# A helical minibinder against ribosomal silencing factor RsfS

A tryptophan on a strand of bacterial ribosomal silencing factor RsfS offers a binder a broad aromatic surface. The rest of the site combines hydrophobic helical residues with loops bearing serine, threonine and aspartate. Our 67-residue minibinder meets it mainly through helices 2 and 3.

Target sequence: MLQNKLIEGEELAIAVAKHAFENKAKKIEVLNLKGISTIADYFVICNVASIPQLKALRRDVDKDIKSIYSVSPRAIEGSPESLWLIIDYVDVIFHIFHDDLRSTYSLEDLWSDASKLELAFLDAE

Starting binder: NPTIDEFQRKGRAQYDTMPSILKPLFIALSGAAIDVEDGYKKGRYGLADKIEKRLVKIIRKWLKALN

Predicted structure:
């Protein structure tokens, strides 16, 4: 088997978002930060309702991305107990929020100038 | 911006001991602070100003929670 394509940028962001969706995350968004941010090209943002769901989502998405695409994060910040995980894939940053934290800090306002990618899998069923 | 400066100073000094709920927020907001500075350097004054104002609002909540 030849791994003939390196997943990167937009494709990686969509893959992360798709796997978060398949693992029952809510409010999934992919933000295009080109022209806005120097720290990343894309954010993938989603919500979970509980700490156990946050733990499962982190584990299962990491497993899927690694097994399918051979991509591992550069860093993981936060913990399930902090109600927010940041999974750094360099040009893509994956944010998993517990519902309570996202509302407390209104974090979507900070990046409200970013355009959102259209996610076909949200309409496919 | 003196609020952003305080945020960076306290967050850096207290990272290992701050409540865990504040740690990912410090990381994300530090990234936003870098983007504000870069925006001003690149002449994106309107965008940088908007992001800065939103950032300061969130940072004030963060600073209050740190204390």
């Amino acid at each position: 088997m030849l791994q003939n394509k390196l997943i990167e940028g937009e494709e990686l962001a969509i893959a992360v978002a798709k796997h978060a969706f398949e693992n029952k995350a809510k409010k999934i968004e992919v933000l295009n930060l080109k022209g806005i941010s120097t720290i990343a090209d894309y954010f993938v943002i989603c919500n979970v309702a509980s700490i156990p769901q946050l733990k499962a989502l982190r584990r299962d998405v990491d497993k899927d991305i690694k097994s399918i695409y051979s991509v591992s994060p550069r860093a993981i910040e936060g913990s399930p107990e902090s109600l927010w995980l940041i999974i750094d894939y360099v040009d893509v940053i994956f944010h998993i929020f517990h519902d309570d934290l996202r509302s407390t800090y209104s974090l979507e306002d900070l990046w409200s100038d970013a355009s959102k990618l259209e996610l076909a899998f949200l309409d496919a069923e | 911006n003196p609020t952003i400066d305080e945020f960076q100073r306290k967050g850096r000094a207290q990272y290992d001991t701050m409540p865990s709920i504040l740690k990912p927020l410090f990381i994300a907001l530090s990234g936003a602070a870098i983007d504000v500075e870069d925006g001003y350097k690149k002449g994106r004054y309107g965008l940088a100003d908007k992001i800065e104002k939103r950032l300061v609002k969130i940072i004030r909540k963060w600073l209050k929670a740190l204390n």

All structures and effects here come from predicting and scoring the interface, not from measurement. Each mutant is made from the current lead, initially the starting binder, and compared with it.

## The target loop from Gly35 to Ile39

I34V, in binder helix 2, scores about level with the starting design. Ile34 only grazes the target's Thr38 and Ile39, while valine settles against Ile39. Both side chains are branched and hydrophobic, which may be all this position needs. The change is not kept.

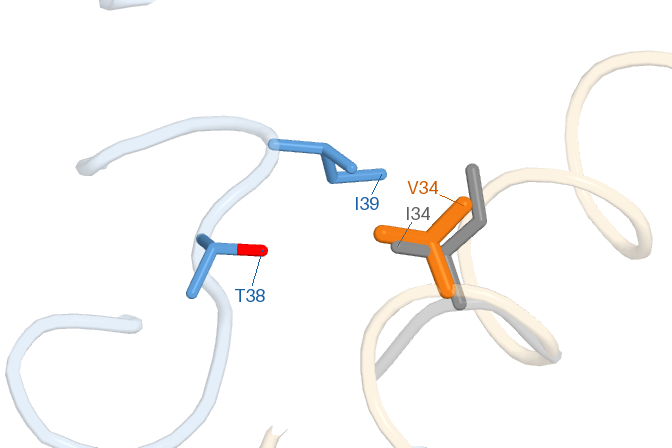
I34V beside target Thr38 and Ile39, with the old side chain in gray, the new one in orange and target residues in blue. Only one of the repeated predictions is pictured each time, with dashes for its possible hydrogen bonds; some don't hold up in repeat predictions, and the text doesn't count them.

L47F, in helix 3, is predicted to be tolerated, without benefit. Leucine lies against the target's Ile36 and Asp113, whereas phenylalanine retains only Ile36. Elsewhere, binder Asp35 gains a hydrogen bond to target Trp111, but binder Arg54 loses its salt bridge to Asp113 and binder Lys61 leaves Tyr105. These shifts may offset one another, and Leu47 stays.

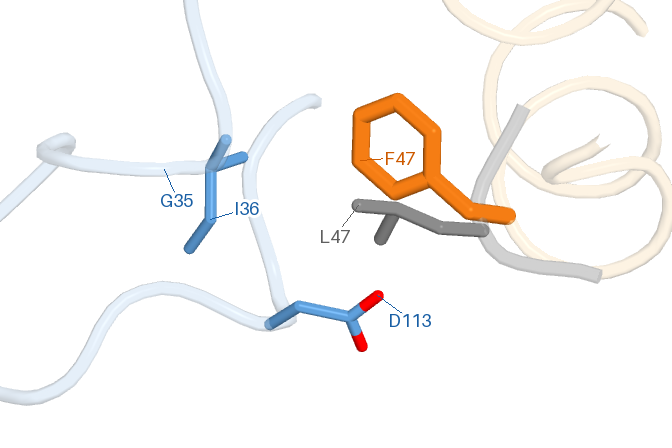
L47F with target Gly35, Ile36 and Asp113.

D35E, in helix 2, is predicted to weaken binding. Asp35 rests against target Ser37 and hydrogen-bonds to Ser37, Thr38 and the Thr38 backbone. The mutant cannot be placed reliably on the target, so its contacts are unknown. Since glutamate preserves the charge, its extra methylene is the likely difficulty: hydrogen bonds depend closely on distance and angle. The starting design remains the current lead.

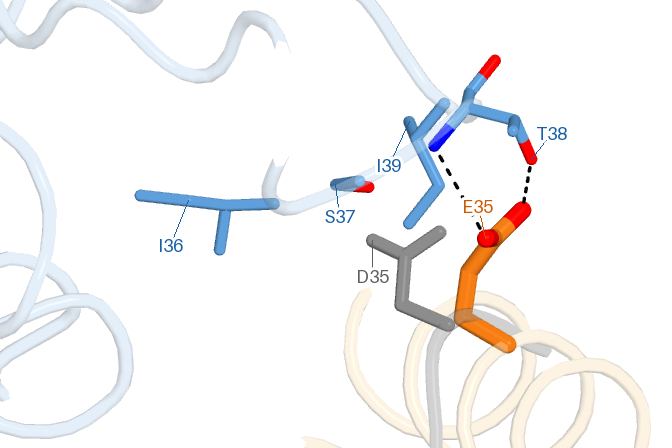
D35E beside target Ile36, Ser37, Thr38 and Ile39.

## The early turns of binder helix 2

With S20E, the modelled interface improves. Ser20 makes only glancing contact with the target's Glu81 and Ser82, and glutamate is similarly peripheral, brushing Ser79 and Ser82. Binder Ile21 also loses contact with target Leu101. These contacts do not explain the gain. The mutant becomes the current lead.

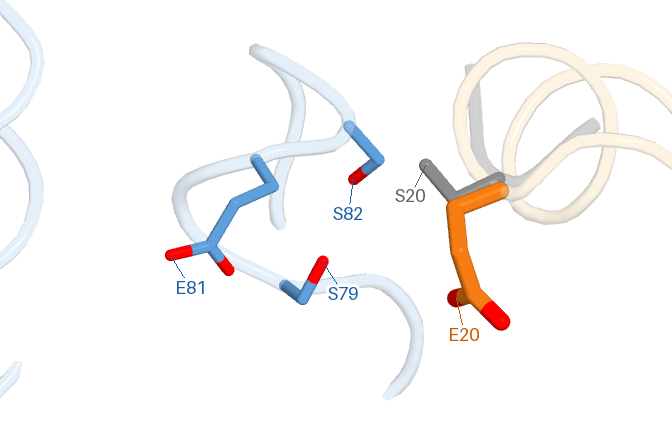
S20E near target Ser79, Glu81 and Ser82.

I27G scores below the current lead and is set aside. Ile27 covers the target's strand residues Glu77 and Ile86, and the glycine mutant yields no dependable arrangement of the complex. Removing the side chain probably gives up useful packing, and glycine's flexibility may also loosen the helix.

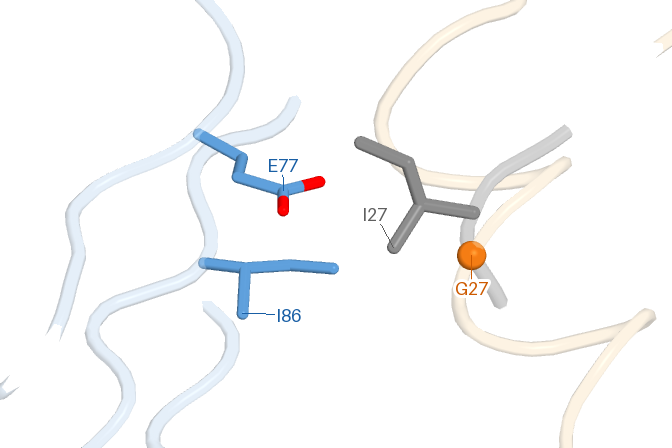
I27G opposite target Glu77 and Ile86.

I27A underperforms in silico too, again leaving the binder's placement uncertain. The comparison is useful because alanine, unlike glycine, favors helices. Flexibility alone is therefore an unlikely explanation for both results. More plausibly, neither small residue can reach target Glu77 and Ile86 as isoleucine does. Ile27 is retained.

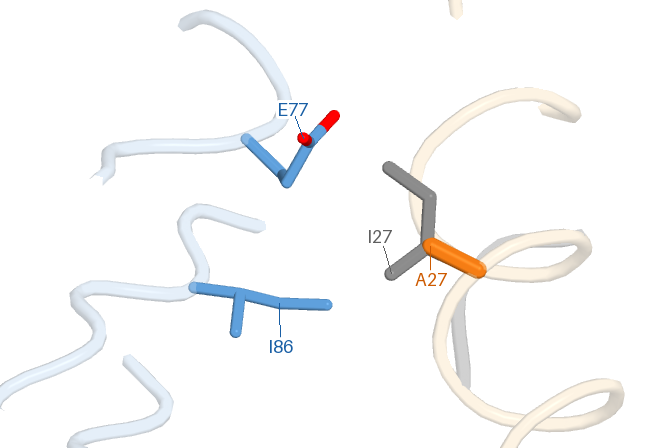
I27A opposite target Glu77 and Ile86.

## The lysines of binder helix 3

K50R is predicted to strengthen binding. Lysine forms a salt bridge with target Asp113, and arginine preserves it. Its flat guanidinium group offers more ways to meet a carboxylate, which may suit this loop. Farther away, binder Glu20 now lies against target Glu81 and Ser82, and binder Ile21 against Leu83, so the benefit need not be wholly local. The current lead now carries S20E and K50R.

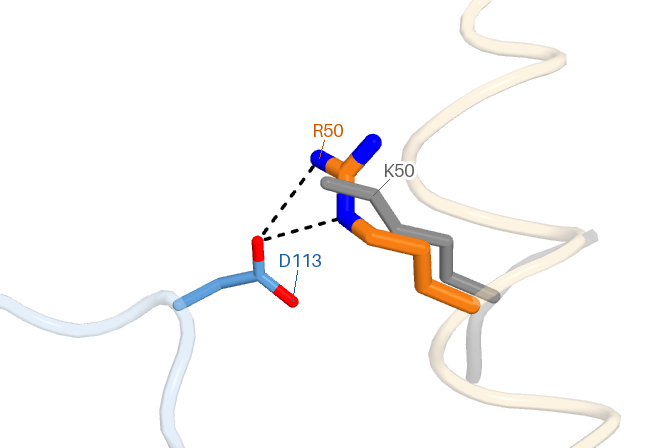
K50R with target Asp113.

K61A leaves predicted binding essentially unchanged. Lys61 hydrogen-bonds to the backbone of target Thr104 and leans on Tyr105, while alanine has no consistent partner. Other contacts rearrange: binder Asp35, for example, trades a hydrogen bond to Thr38 for one to Trp111, and binder Arg54 gains one to the Leu110 backbone. The lysine's interactions appear dispensable or readily compensated, but the change is not carried forward.

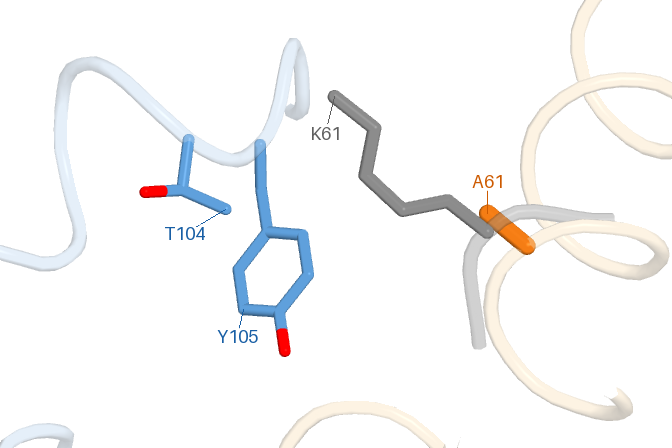
K61A beside target Thr104 and Tyr105.

## Around the target's Ser37 and Leu110

D35E, now made alongside Glu20 and Arg50, scores far below the current lead. This time the contacts can be read. Glutamate keeps the hydrogen bonds to target Ser37 and the Thr38 backbone and reaches Ile39, but lacks the bond to the Thr38 side chain. Binder Leu55 gains contact with Leu110, while binder Glu20 leaves Glu81 and Ser82 and binder Pro24 leaves Ile86. Accommodating the longer side chain may shift the binder enough to disturb distant packing. Asp35 stays.

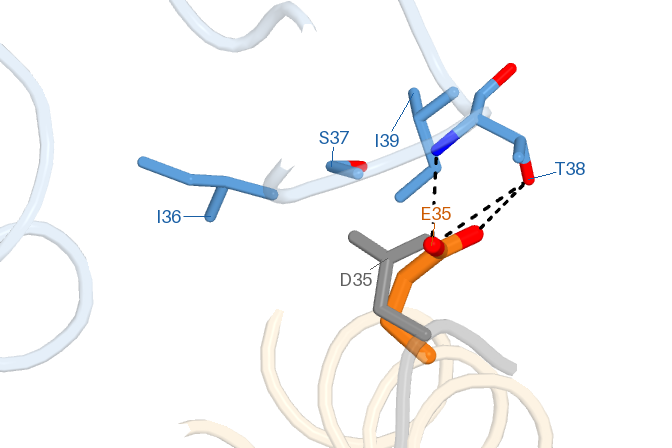
D35E with the target loop from Ile36 to Ile39.

L47W is predicted to be severely damaging and is dropped. Tryptophan touches target Ile36 and Asp113 just as leucine does, so the local partners do not explain the result. The losses are remote, with binder Glu20 and Ile21 parting from target Glu81, Ser82 and Leu83. Given that phenylalanine is tolerated in the starting design, the larger indole may exceed the room available and tilt the binder.

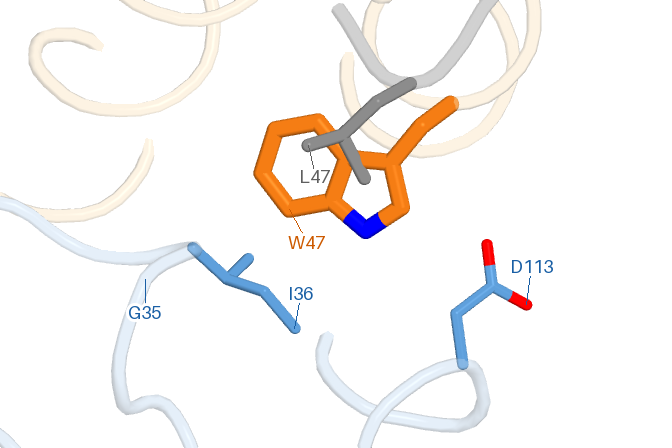
L47W with target Gly35, Ile36 and Asp113.

With L29F, in helix 2, the modelled interface deteriorates. Leu29 scarcely reaches target Leu110, whereas phenylalanine engages Trp84, Tyr105 and Leu110. Binder Ile51 and Arg54 gain contacts as well. However, binder Leu25 and Ile58 both lose target Leu107, and binder Ile34 loses Ile39. The ring may win its place by displacing its neighbors, a reminder to judge added packing across the whole interface. Leu29 is kept.

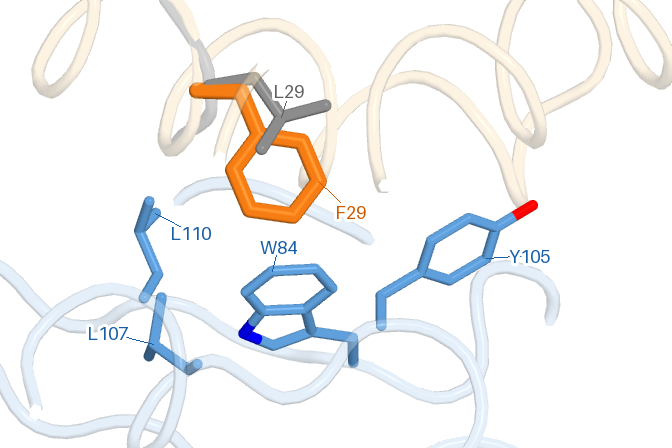
L29F among target Trp84, Tyr105, Leu107 and Leu110.

D38H, late in helix 2, underperforms badly in silico. Binder Asp38 sits against target Thr38, and no trustworthy complex emerges with histidine. The change replaces a compact negative group with a larger, mostly neutral ring, so either size or charge could be responsible. The current lead stands.

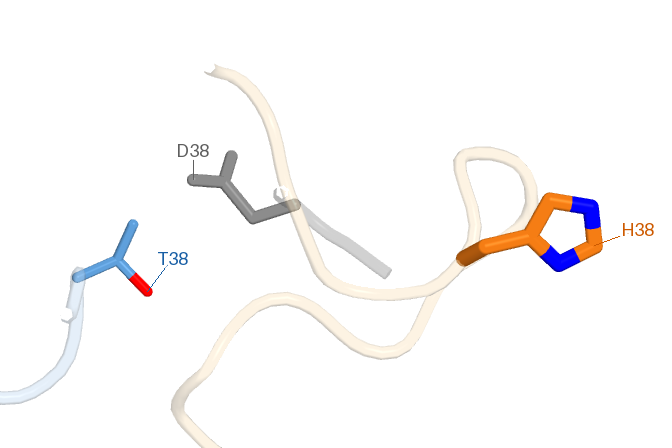
D38H beside target Thr38, with the mutant laid onto the earlier design's pose.

R54M, in helix 3, is predicted to weaken binding greatly. Arg54 lies along target Asp109 and Leu110, hydrogen-bonds to Ser112 and forms a salt bridge with Asp113. The mutant's position on the target is unresolved. Methionine can imitate arginine's nonpolar stem but has neither its charge nor its hydrogen-bond donors, suggesting that the polar tip matters in this acidic region. Arg54 remains.

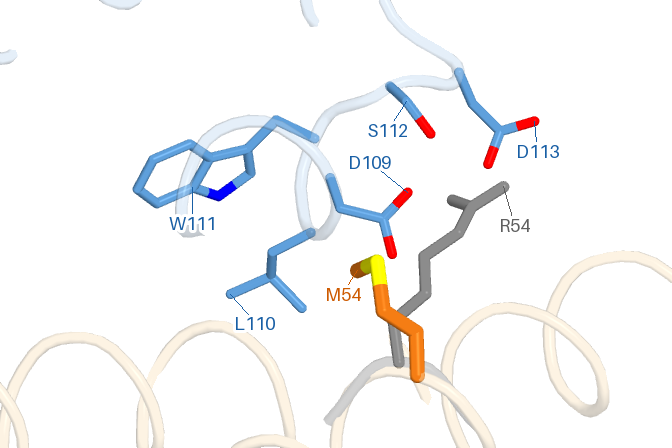
R54M superimposed on the earlier design's pose, with target residues Asp109 through Asp113.

## The target's aromatic residues and nearby loops

L25P, in helix 2, outperforms the current lead by a wide margin in silico. Leucine contacts target Trp84, Tyr105 and Leu107, and proline keeps just the aromatic partners. Binder Leu29 now meets Tyr105, while binder Asp35 and Arg54 gain hydrogen bonds to Trp111 and the Leu110 backbone, respectively. In exchange, the binder loses the bond from Asp35 to the Thr38 side chain, the bond from Lys61 to the Thr104 backbone, and the contact of Ile58 with Leu107.

Proline usually disrupts helices because it lacks a backbone amide hydrogen. Here it sits fairly early in the helix, directly after binder Pro24, where that cost may be smaller. Its compact, rigid ring may let the helix seat better against the aromatic surface. L25P joins S20E and K50R in the current lead.

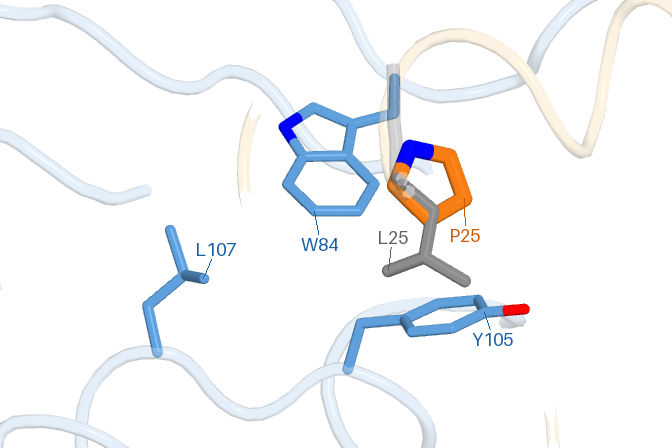
L25P with target Trp84, Tyr105 and Leu107.

D35T scores on a par with the current lead. Aspartate here hydrogen-bonds to target Ser37, Trp111 and the Thr38 backbone. Threonine keeps the Ser37 bond and rests against both Ser37 and Trp111. Binder Ile51 also reaches Trp111, although binder Ile34 and Asp38 lose Ile39 and Thr38, respectively. Together with the glutamate results, this suggests that a short polar side chain matters more than negative charge. The change is not adopted.

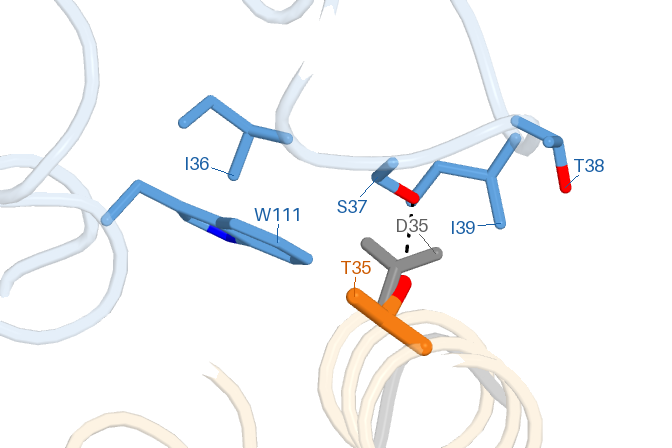
D35T with target Ile36, Ser37, Thr38, Ile39 and Trp111.

L47V makes no appreciable difference to predicted binding. Valine holds on to target Ile36 but gives up leucine's contact with Asp113. Binder Arg54 loses its salt bridge and its bond to the Leu110 backbone, while binder Asp35 and Arg44 gain packing against Ile39 and Gly35, respectively. As with phenylalanine, a moderately sized hydrophobic group against Ile36 seems sufficient. Leu47 stays.

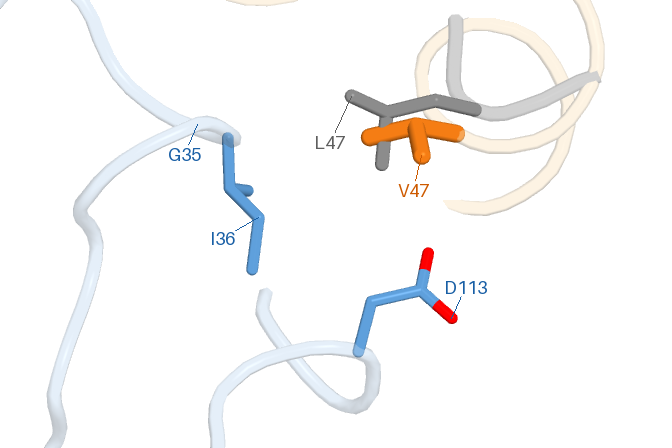
L47V with target Gly35, Ile36 and Asp113.

With A32R, in helix 2, the modelled interface deteriorates sharply. Alanine's methyl group nestles against target Leu110 and Trp111, and the arginine mutant has no reliably predicted binding arrangement. A long, charged side chain probably cannot fit this close hydrophobic contact or stay hydrated within it. The change is discarded.

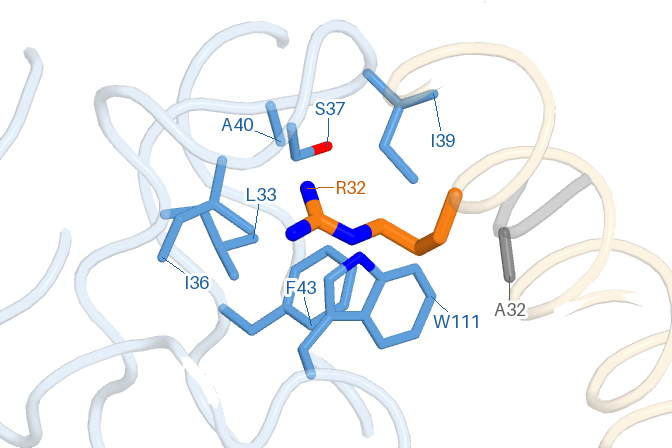
A32R overlaid on the earlier design's pose, with target residues including Ile36, Ile39, Phe43 and Trp111.

## The whole interface

The best design of the series carries S20E, L25P and K50R. It scores far above the starting binder, and its interface is predicted with confidence.

Final binder: NPTIDEFQRKGRAQYDTMPEILKPPFIALSGAAIDVEDGYKKGRYGLADRIEKRLVKIIRKWLKALN

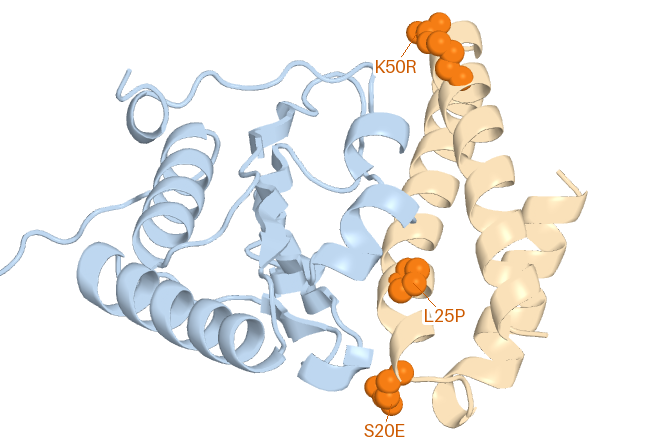
The final complex, with the target in pale blue, the binder in pale orange and the side chains changed by S20E, L25P and K50R as orange spheres.

The predictions favor compact hydrophobic packing around the target's Trp84, Tyr105 and Leu110. Binder Pro24, Pro25 and Ala28 cover Trp84, with proline strongly preferred to leucine at position 25. Binder Leu29, Ile58 and Trp62 meet Tyr105. Position 27 appears to need the reach of isoleucine toward target Ile86, while position 32 is well served by a small alanine beside Leu110 and Trp111.

At the target's loops, the predictions favor a short polar residue, aspartate or threonine, at binder position 35 and aspartate over histidine at 38. Arginines at 50 and 54 suit target Asp113. Glutamate is preferred to serine at binder position 20, for reasons the contacts leave open. There is some freedom at 34 and 61, and position 47 accepts valine, leucine or phenylalanine.

The binder changes to avoid, by these predictions, are shrinking Ile27, lengthening Asp35 to glutamate, removing the charged tip of Arg54, and introducing bulk as phenylalanine at 29, arginine at 32, histidine at 38 or tryptophan at 47.